# Substitutions in a minibinder against a methyltransferase domain

The surface covered by the binder combined target strands bearing aromatic and aliphatic side chains, their neighbouring loops, and a helix near the amino terminus. It belonged to a methyltransferase type 11 domain-containing protein from Alphaproteobacteria. All complexes were computer models, and every binding outcome was predicted from them rather than measured.

Target sequence: MITDIVALRAFYSSLIGRLAERSIAMALSSIWSKGSSERLVGLGYTLPWLDRFGGDAERCFAFMPAAQGAVAWPVGGACSTALVFEEELPLPDSSVDRVLMVHSLEHAENPQQTLLEIWRVLAPGGRLVIAVPNRRGMWARFEHTPFGTGRPFSRAQLAEALREANFTATSWSDALHFPPSQRRAILKLHNLLEQAGRRFWPIFAGVLVVEAEKRLYQGLPVAARASRRVFVPVLSPQGATRLGATRRVEKKGQGA

Starting 64-residue minibinder: MRRLVAVTDDPEAFLEAFDFPPDEVVKVYVDDDDEEDEEVDEVVRRFKAKDGDGEDITVYRLRR

Folding the sequences together gives this model.
């Protein structure tokens, strides 16, 4: 069952949800690479962390899956949200510097297609940051939180998916070492449990967090000359592009 | 065909920010429930919900 935007916002307004948000924010902070990203896109439900990390970006958009639904964001500024399909992002090649995924990959019908599409839109040296439910953790086992409603990943599964989509995982972290209990007594201990869990039971964290870098097959100017394509169908029959390569992810996306 | 339904109060700035191809954008509309726009209503359902702090928010979904 996919968690919709109303349920996600309700969760993150609850006590357990605020604590989960903070725990994930700490894990993101520990791996978020230095330097501000110029063009940042969140994919999934990412608003709390775009609010925390997006201030350094010149462009920050929140792309929300159509199955989830969308709301306006940011509050008090020019709205920067869109409804999208993860497997066919409406962005040019190499147009984004960083993508943050939360509440997204575990719900994807085809995670590989989604990751390849993110690879396409990331600029050279671009980064992907993902948070997903941990298959080994307790949060993935209980459906009363949004972390229990998708298909969770083990660390090995996520690493393999990234590698197959031409990403190199550069840094790992984890979050949600406290149990998914709504009892206030347990939630009052959340700081202690998070610290203890990170030290003593990190493999059972509720959420895995990873940063990965876009890996270029050749690393040569081919990408640079392609990026200006504005990619106009008017330009040519497709023959001038790299579509002669058989294994290549569909780039042209029809219509650009 | 890529589809984009943007929720924005400045559609031209939104489209220019990432050089969106015009033929891949389905609809662009403002984030205000005051609007009664038949074109938007054909693509998107808009309805009110409460967020966790009790404020009304407009939720946007594709029709289908």
């Amino acid at each position: 069952m996919i968690t919709d935007i109303v349920a996600l916002r309700a969760f993150y307004s609850s006590l357990i949800g605020r604590l989960a948000e903070r725990s994930i924010a700490m894990a993101l902070s520990s791996i978020w690479s230095k330097g501000s990203s110029e063009r940042l896109v969140g994919l999934g439900y990412t608003l709390p962390w775009l609010d925390r990390f997006g201030g350094d970006a010149e462009r920050c958009f929140a792309f929300m899956p159509a199955a989830q639904g969308a709301v306006a964001w940011p509050v008090g500024g020019a709205c920067s949200t869109a409804l999208v399909f993860e497997e066919e992002l409406p962005l040019p090649d190499s147009s984004v510097d960083r993508v943050l995924m939360v509440h997204s990959l575990e719900h994807a019908e085809n995670p590989q297609q989604t990751l390849l599409e993110i690879w396409r839109v990331l600029a050279p040296g671009g980064r992907l940051v993902i948070a997903v439910p941990n298959r080994r953790g307790m949060w993935a086992r209980f459906e009363h939180t949004p972390f229990g409603t998708g298909r969770p990943f083990s660390r090995a599964q996520l690493a393999e998916a990234l590698r197959e989509a031409n990403f190199t995982a550069t840094s790992w972290s984890d979050a949600l070492h406290f149990p998914p209990s709504q009892r206030r007594a347990i939630l009052k201990l959340h700081n202690l449990l998070e610290q203890a869990g990170r030290r003593f039971w990190p493999i059972f964290a509720g959420v895995l967090v990873v940063e990965a870098e876009k890996r270029l097959y050749q690393g040569l100017p081919v990408a640079a000359r392609a990026s200006r394509r504005v990619f106009v169908p008017v330009l040519s029959p497709q023959g001038a592009t790299r579509l002669g390569a058989t294994r290549r992810v569909e780039k042209k996306g029809q219509g650009a | 065909m890529r589809r984009l339904v943007a929720v924005t109060d400045d559609p031209e700035a939104f489209l220019e920010a990432f050089d969106f191809p015009p033929d891949e954008v389905v609809k662009v509309y403002v984030d205000d429930d005051d609007e009664e726009d038949e074109e938007v209503d054909e693509v998107v359902r808009r309805f009110k919900a409460k967020d966790g702090d009790g404020e009304d928010i407009t939720v946007y979904r594709l029709r289908r």

Each mutant was made from, and compared with, the best design so far, termed the baseline.

## Tyrosine 60 to isoleucine

Binder Tyr60, in the fourth strand, shared a backbone hydrogen bond with target Ala70. With isoleucine, predicted binding was greatly reduced, and the binder could not be placed reliably. Isoleucine can form the same backbone bond, so that contact did not explain the loss.

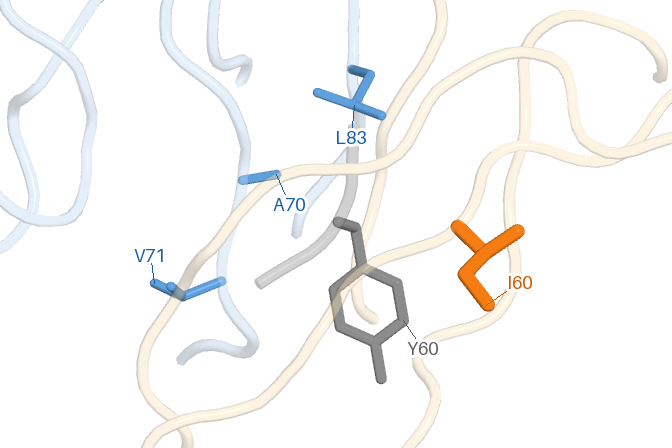
Tyrosine 60 to isoleucine is overlaid on the baseline pose, with the old side chain gray, the new one orange, and target Ala70, Val71 and Leu83 blue. Each close-up shows one of several predicted models, with close polar atoms joined by dashes; the text follows the consensus of the predictions, so the two can differ.

## Arginine 2 to asparagine

The binder's loop residue Arg2 lay against target Glu88, Leu89 and Pro90 and hydrogen-bonded to the Leu89 backbone, close to the like charge of target Arg120. Asparagine made the modelled interaction much weaker. No dependable pose emerged, suggesting that arginine's reach outweighed any repulsion.

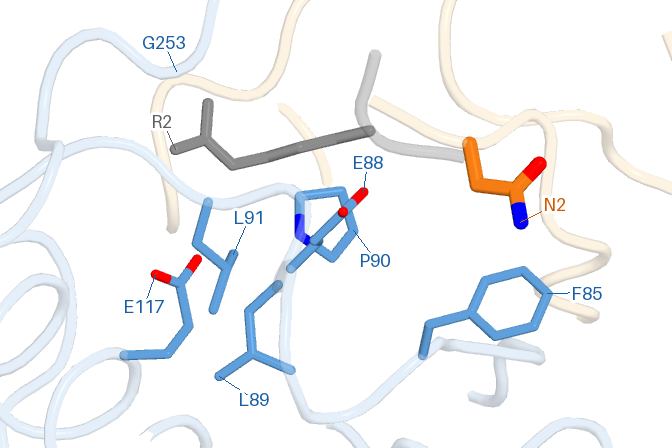
Arginine 2 to asparagine is overlaid on the baseline pose near target Glu88, Leu89 and Pro90.

## Valine 7 to lysine

In the binder's first strand, Val7 touched target Ala72, Cys79 and Thr81 and paired with the Thr81 backbone. The lysine mutant was far inferior by the score. Its placement was uncertain, perhaps because a long, charged side chain suited this largely nonpolar patch poorly.

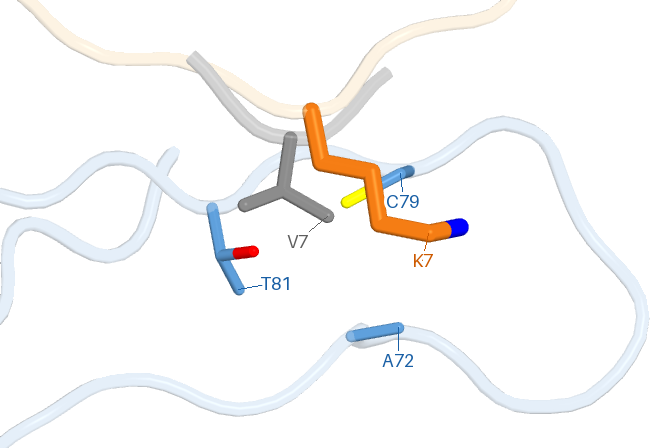
Valine 7 to lysine is shown with target Ala72, Cys79 and Thr81.

## Phenylalanine 20 to leucine

Phe20, in a binder loop, rested on target Pro90 and Leu91. Leucine greatly improved predicted binding, and this mutant replaced the starting design as the baseline.

Leu20 contacted target Pro92 instead. Binder Leu4 gained target Phe63, while binder Arg2 left target Pro90 and Arg120, met Phe85 and formed a salt bridge with Glu88. Binder Ala49 lost target Val6. The smaller hydrophobic side chain may have let the surrounding interface settle more favourably, so the benefit probably extended beyond its own contact.

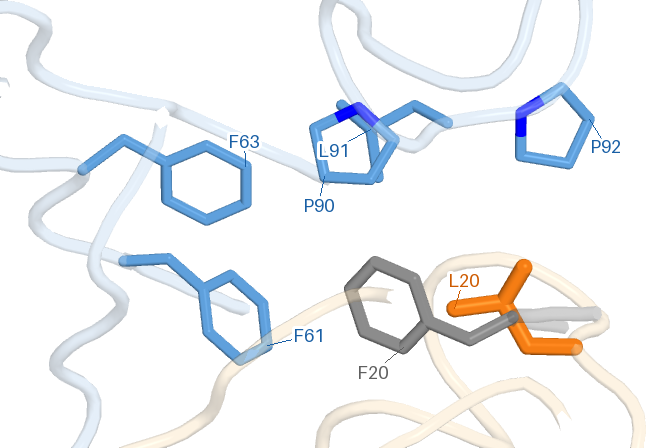
Phenylalanine 20 to leucine is shown with target Phe61, Phe63, Pro90, Leu91 and Pro92.

## Valine 7 to isoleucine

In the new baseline, binder Val7 lay against target Thr81 and paired with its backbone. The modelled interaction became weaker with isoleucine. Ile7 kept the pairing and reached target Cys79 and Leu83, so the contacts offered no clear cause, although the extra bulk may have fitted less well.

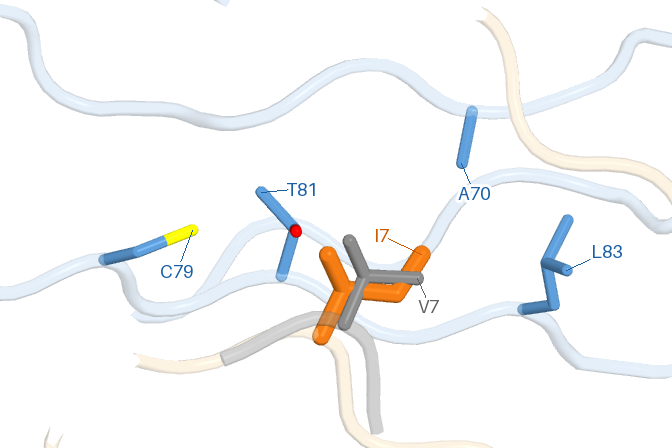
Valine 7 to isoleucine is shown near target Cys79, Thr81 and Leu83, with the baseline binder overlaid on the mutant pose.

## Glutamate 12 to tryptophan, isoleucine 57 to methionine and arginine 61 to methionine

Binder Glu12 had no persistent target contact, and binder Ile57 leaned on target Arg9. Binder Arg61 formed a salt bridge with target Asp4, hydrogen-bonded to the Ala67 and Gln68 backbones, and touched Gly69. Together, the substitutions were expected to reduce affinity sharply. No reliable pose was found. Methionine lacks arginine's charge and side-chain hydrogen-bond donors, a plausible cause that this combination could not isolate.

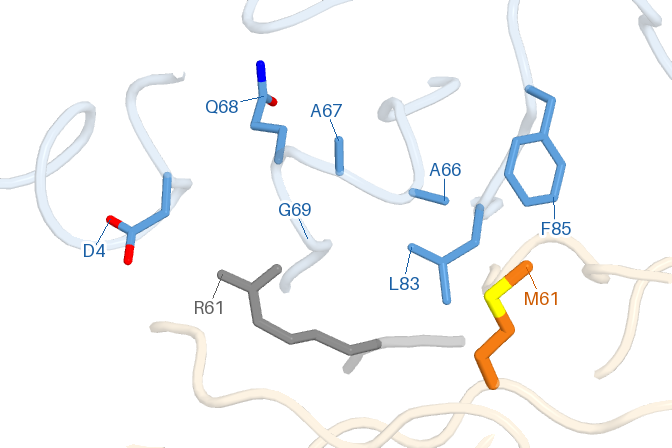
Arginine 61 to methionine is overlaid on the baseline pose near target Asp4, Ala67, Gln68 and Gly69.

## Arginine 45 to glutamate

Arg45, in the binder's third strand, made no lasting contact with the target. Predicted binding was essentially unchanged by glutamate, which was not carried forward. Glu45 also stayed clear of the target, probably explaining the tolerance of charge reversal, though binder Arg61 lost target Gly69.

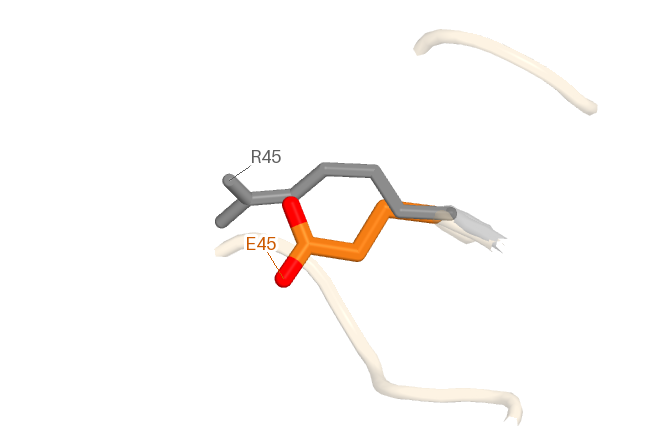
Arginine 45 to glutamate is shown with no target residue near enough to draw.

## Leucine 4 to proline

Binder Leu4, in the first strand, sat against target Phe63 and Pro90. Proline weakened the modelled interaction markedly. Pro4 retained only Pro90 and the pose shifted. Despite new contacts elsewhere, binder Arg2 lost its salt bridge and binder Phe14 left target Ser80 and Thr81. Proline's short reach and constrained backbone probably suited this strand poorly.

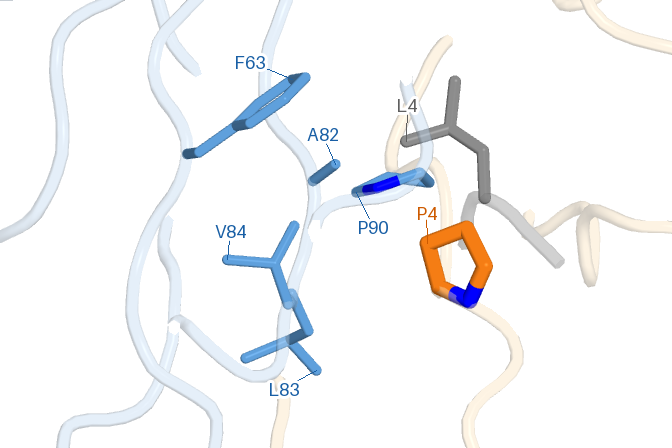
Leucine 4 to proline is shown with target Phe63, Ala82, Leu83 and Pro90.

## Isoleucine 57 to glutamate

From the binder's fourth strand, Ile57 contacted target Arg9. Glutamate caused a large reduction in predicted binding and left the pose unresolved. Nonpolar contact with the arginine side chain may have been worth more than a complementary charge.

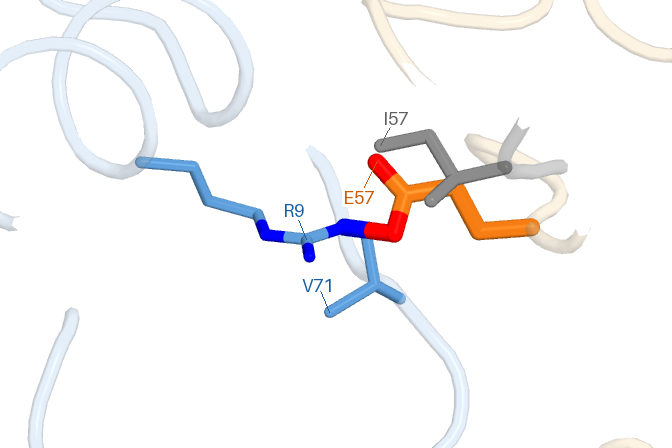
Isoleucine 57 to glutamate is shown with target Arg9 and Val71.

## Phenylalanine 18 to tyrosine

Phe18, in the binder's first helix, nestled among target Val41, Phe61, Phe63, Leu91, Ser95 and Val96. By the score, tyrosine was far inferior. Tyr18 kept only Phe61 and Leu91, and binder Ala17 lost a backbone hydrogen bond to target Arg39. The mostly hydrophobic pocket apparently accommodated the added hydroxyl poorly.

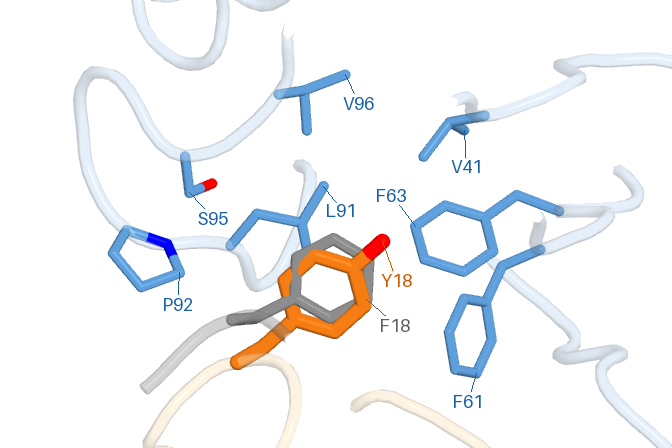
Phenylalanine 18 to tyrosine is shown among target Val41, Phe61, Phe63, Leu91, Ser95 and Val96.

## Leucine 4 to proline, valine 7 to isoleucine and isoleucine 57 to glutamate

In the baseline binder, Leu4 touched target Phe63 and Pro90, Val7 met target Thr81, and Ile57 met target Arg9. Combining these substitutions made the modelled interaction much weaker. Pro4 again lacked the Phe63 contact, and Ile7 again reached target Cys79 and Leu83. Glu57 now formed a salt bridge with Arg9, which evidently could not rescue three individually unfavourable changes.

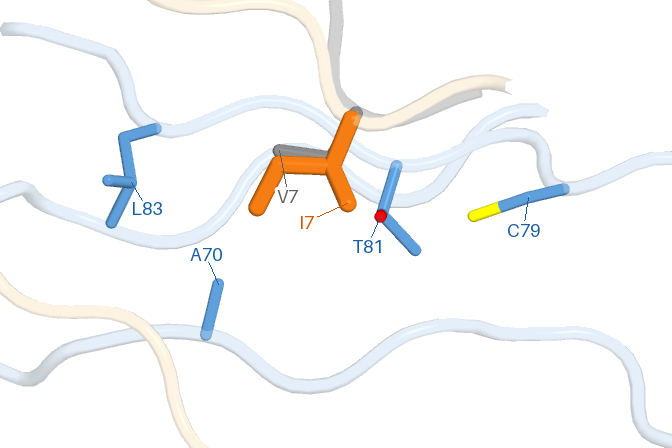
Valine 7 to isoleucine is shown in the combined mutant with target Ala70, Cys79, Thr81 and Leu83.

## Valine 44 to arginine

Binder Val44, in the third strand, only grazed target Leu83. Arginine was expected to reduce affinity greatly, and it yielded no trustworthy pose. So marginal a contact did not account for this; the large, charged residue may have disturbed the binder's own packing.

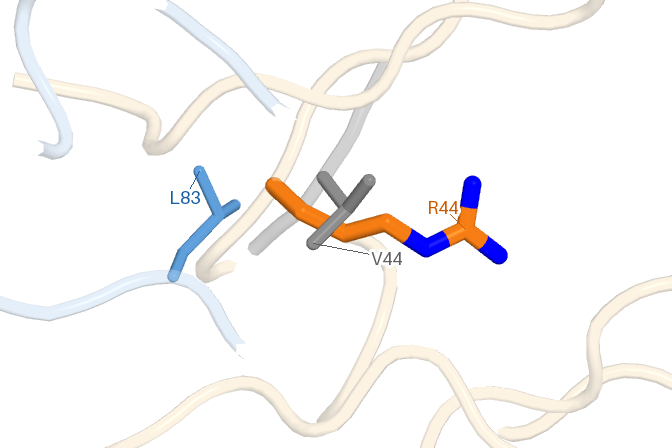
Valine 44 to arginine is shown beside target Leu83.

## Valine 5 to phenylalanine, valine 7 to asparagine and threonine 8 to phenylalanine

Binder Val5 and Val7 touched and backbone-paired with target Leu83 and Thr81, respectively, while binder Thr8 hydrogen-bonded to the backbone of target Cys79. Predicted binding was severely reduced in the triple mutant. In a shifted pose, Phe5 preserved its pairing and Phe8 lay on target Ala72 and Cys79, but the hydrogen bonds at positions 7 and 8 disappeared. Loosened strand pairing was a likely cause, though no single substitution could be blamed.

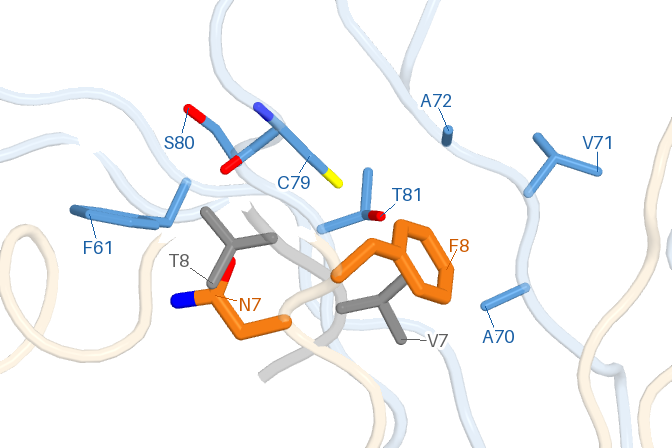
Threonine 8 to phenylalanine and valine 7 to asparagine are shown with target Phe61, Ala72, Cys79 and Thr81.

## Arginine 2 to glutamate, leucine 20 to glutamate and leucine 62 to serine

Binder Arg2 engaged target Phe85 and Glu88, binder Leu20 touched target Pro92, and binder Leu62 covered target Ala66, Leu83 and Phe85. This mutant proved far inferior by the score. Glu20 still met Pro92, but Glu2 and Ser62 merely brushed the target. Repulsion from Glu88 and lost hydrophobic contact could both have contributed, in unknown shares.

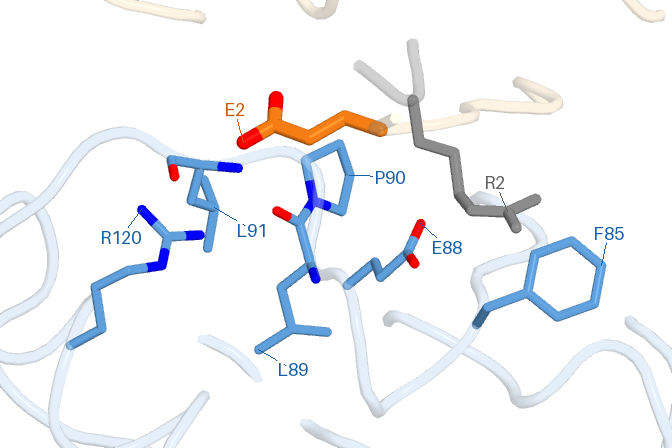
Arginine 2 to glutamate is shown with target Phe85, Glu88, Leu89 and Arg120.

## Tyrosine 29 to proline, aspartate 41 to alanine and aspartate 56 to proline

Binder Tyr29 lay in a loop, Asp41 in the second helix and Asp56 in the fourth strand, all without sustained target contact. With these substitutions the modelled interaction became stronger, and all three were retained. The new residues also stayed off the target, but binder Leu4 gained target Ala82 and binder Tyr60 gained target Val71. An indirect effect on the binder's conformation was plausible, although no substitution could be credited individually.

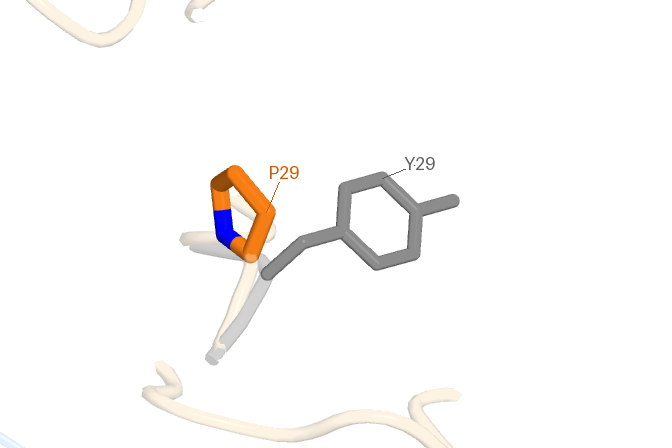
Tyrosine 29 to proline is shown with no target residue within drawing range.

## The resulting design and the target's preferences

The best design carried phenylalanine 20 to leucine, tyrosine 29 to proline, aspartate 41 to alanine and aspartate 56 to proline. Its interface was modelled with confidence, and predicted binding was greatly improved over the start.

Final sequence: MRRLVAVTDDPEAFLEAFDLPPDEVVKVPVDDDDEEDEEVAEVVRRFKAKDGDGEPITVYRLRR

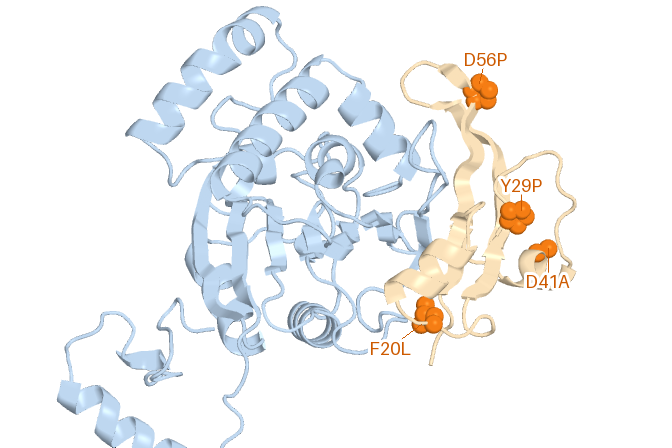
The final complex is shown with the target pale blue, the binder pale orange and the substituted side chains as orange spheres.

The predictions favoured a binder whose backbone paired with the target, through Val5, Val7 and Tyr60 opposite target Leu83, Thr81 and Ala70. Side chains mattered even there: valine was preferred to isoleucine or lysine at binder position 7, and tyrosine to isoleucine at 60. The favoured hydrophobic residues were leucine at 4 beside target Phe63, phenylalanine at 18 in the pocket around target Phe61, leucine at 20 on target Pro92, and isoleucine at 57 against target Arg9. Arginine at 2 complemented target Glu88. Binder Arg61, facing target Asp4, and binder Leu62, covering target Leu83 and Phe85, also appeared useful, but were altered only in combinations.

The models argued against proline at binder position 4, a ring hydroxyl at 18, arginine at 44 and glutamate at 57. They favoured preserving the backbone pairing and hydrophobic contacts, with refinement coming from a smaller nonpolar residue at 20 and from positions outside the interface.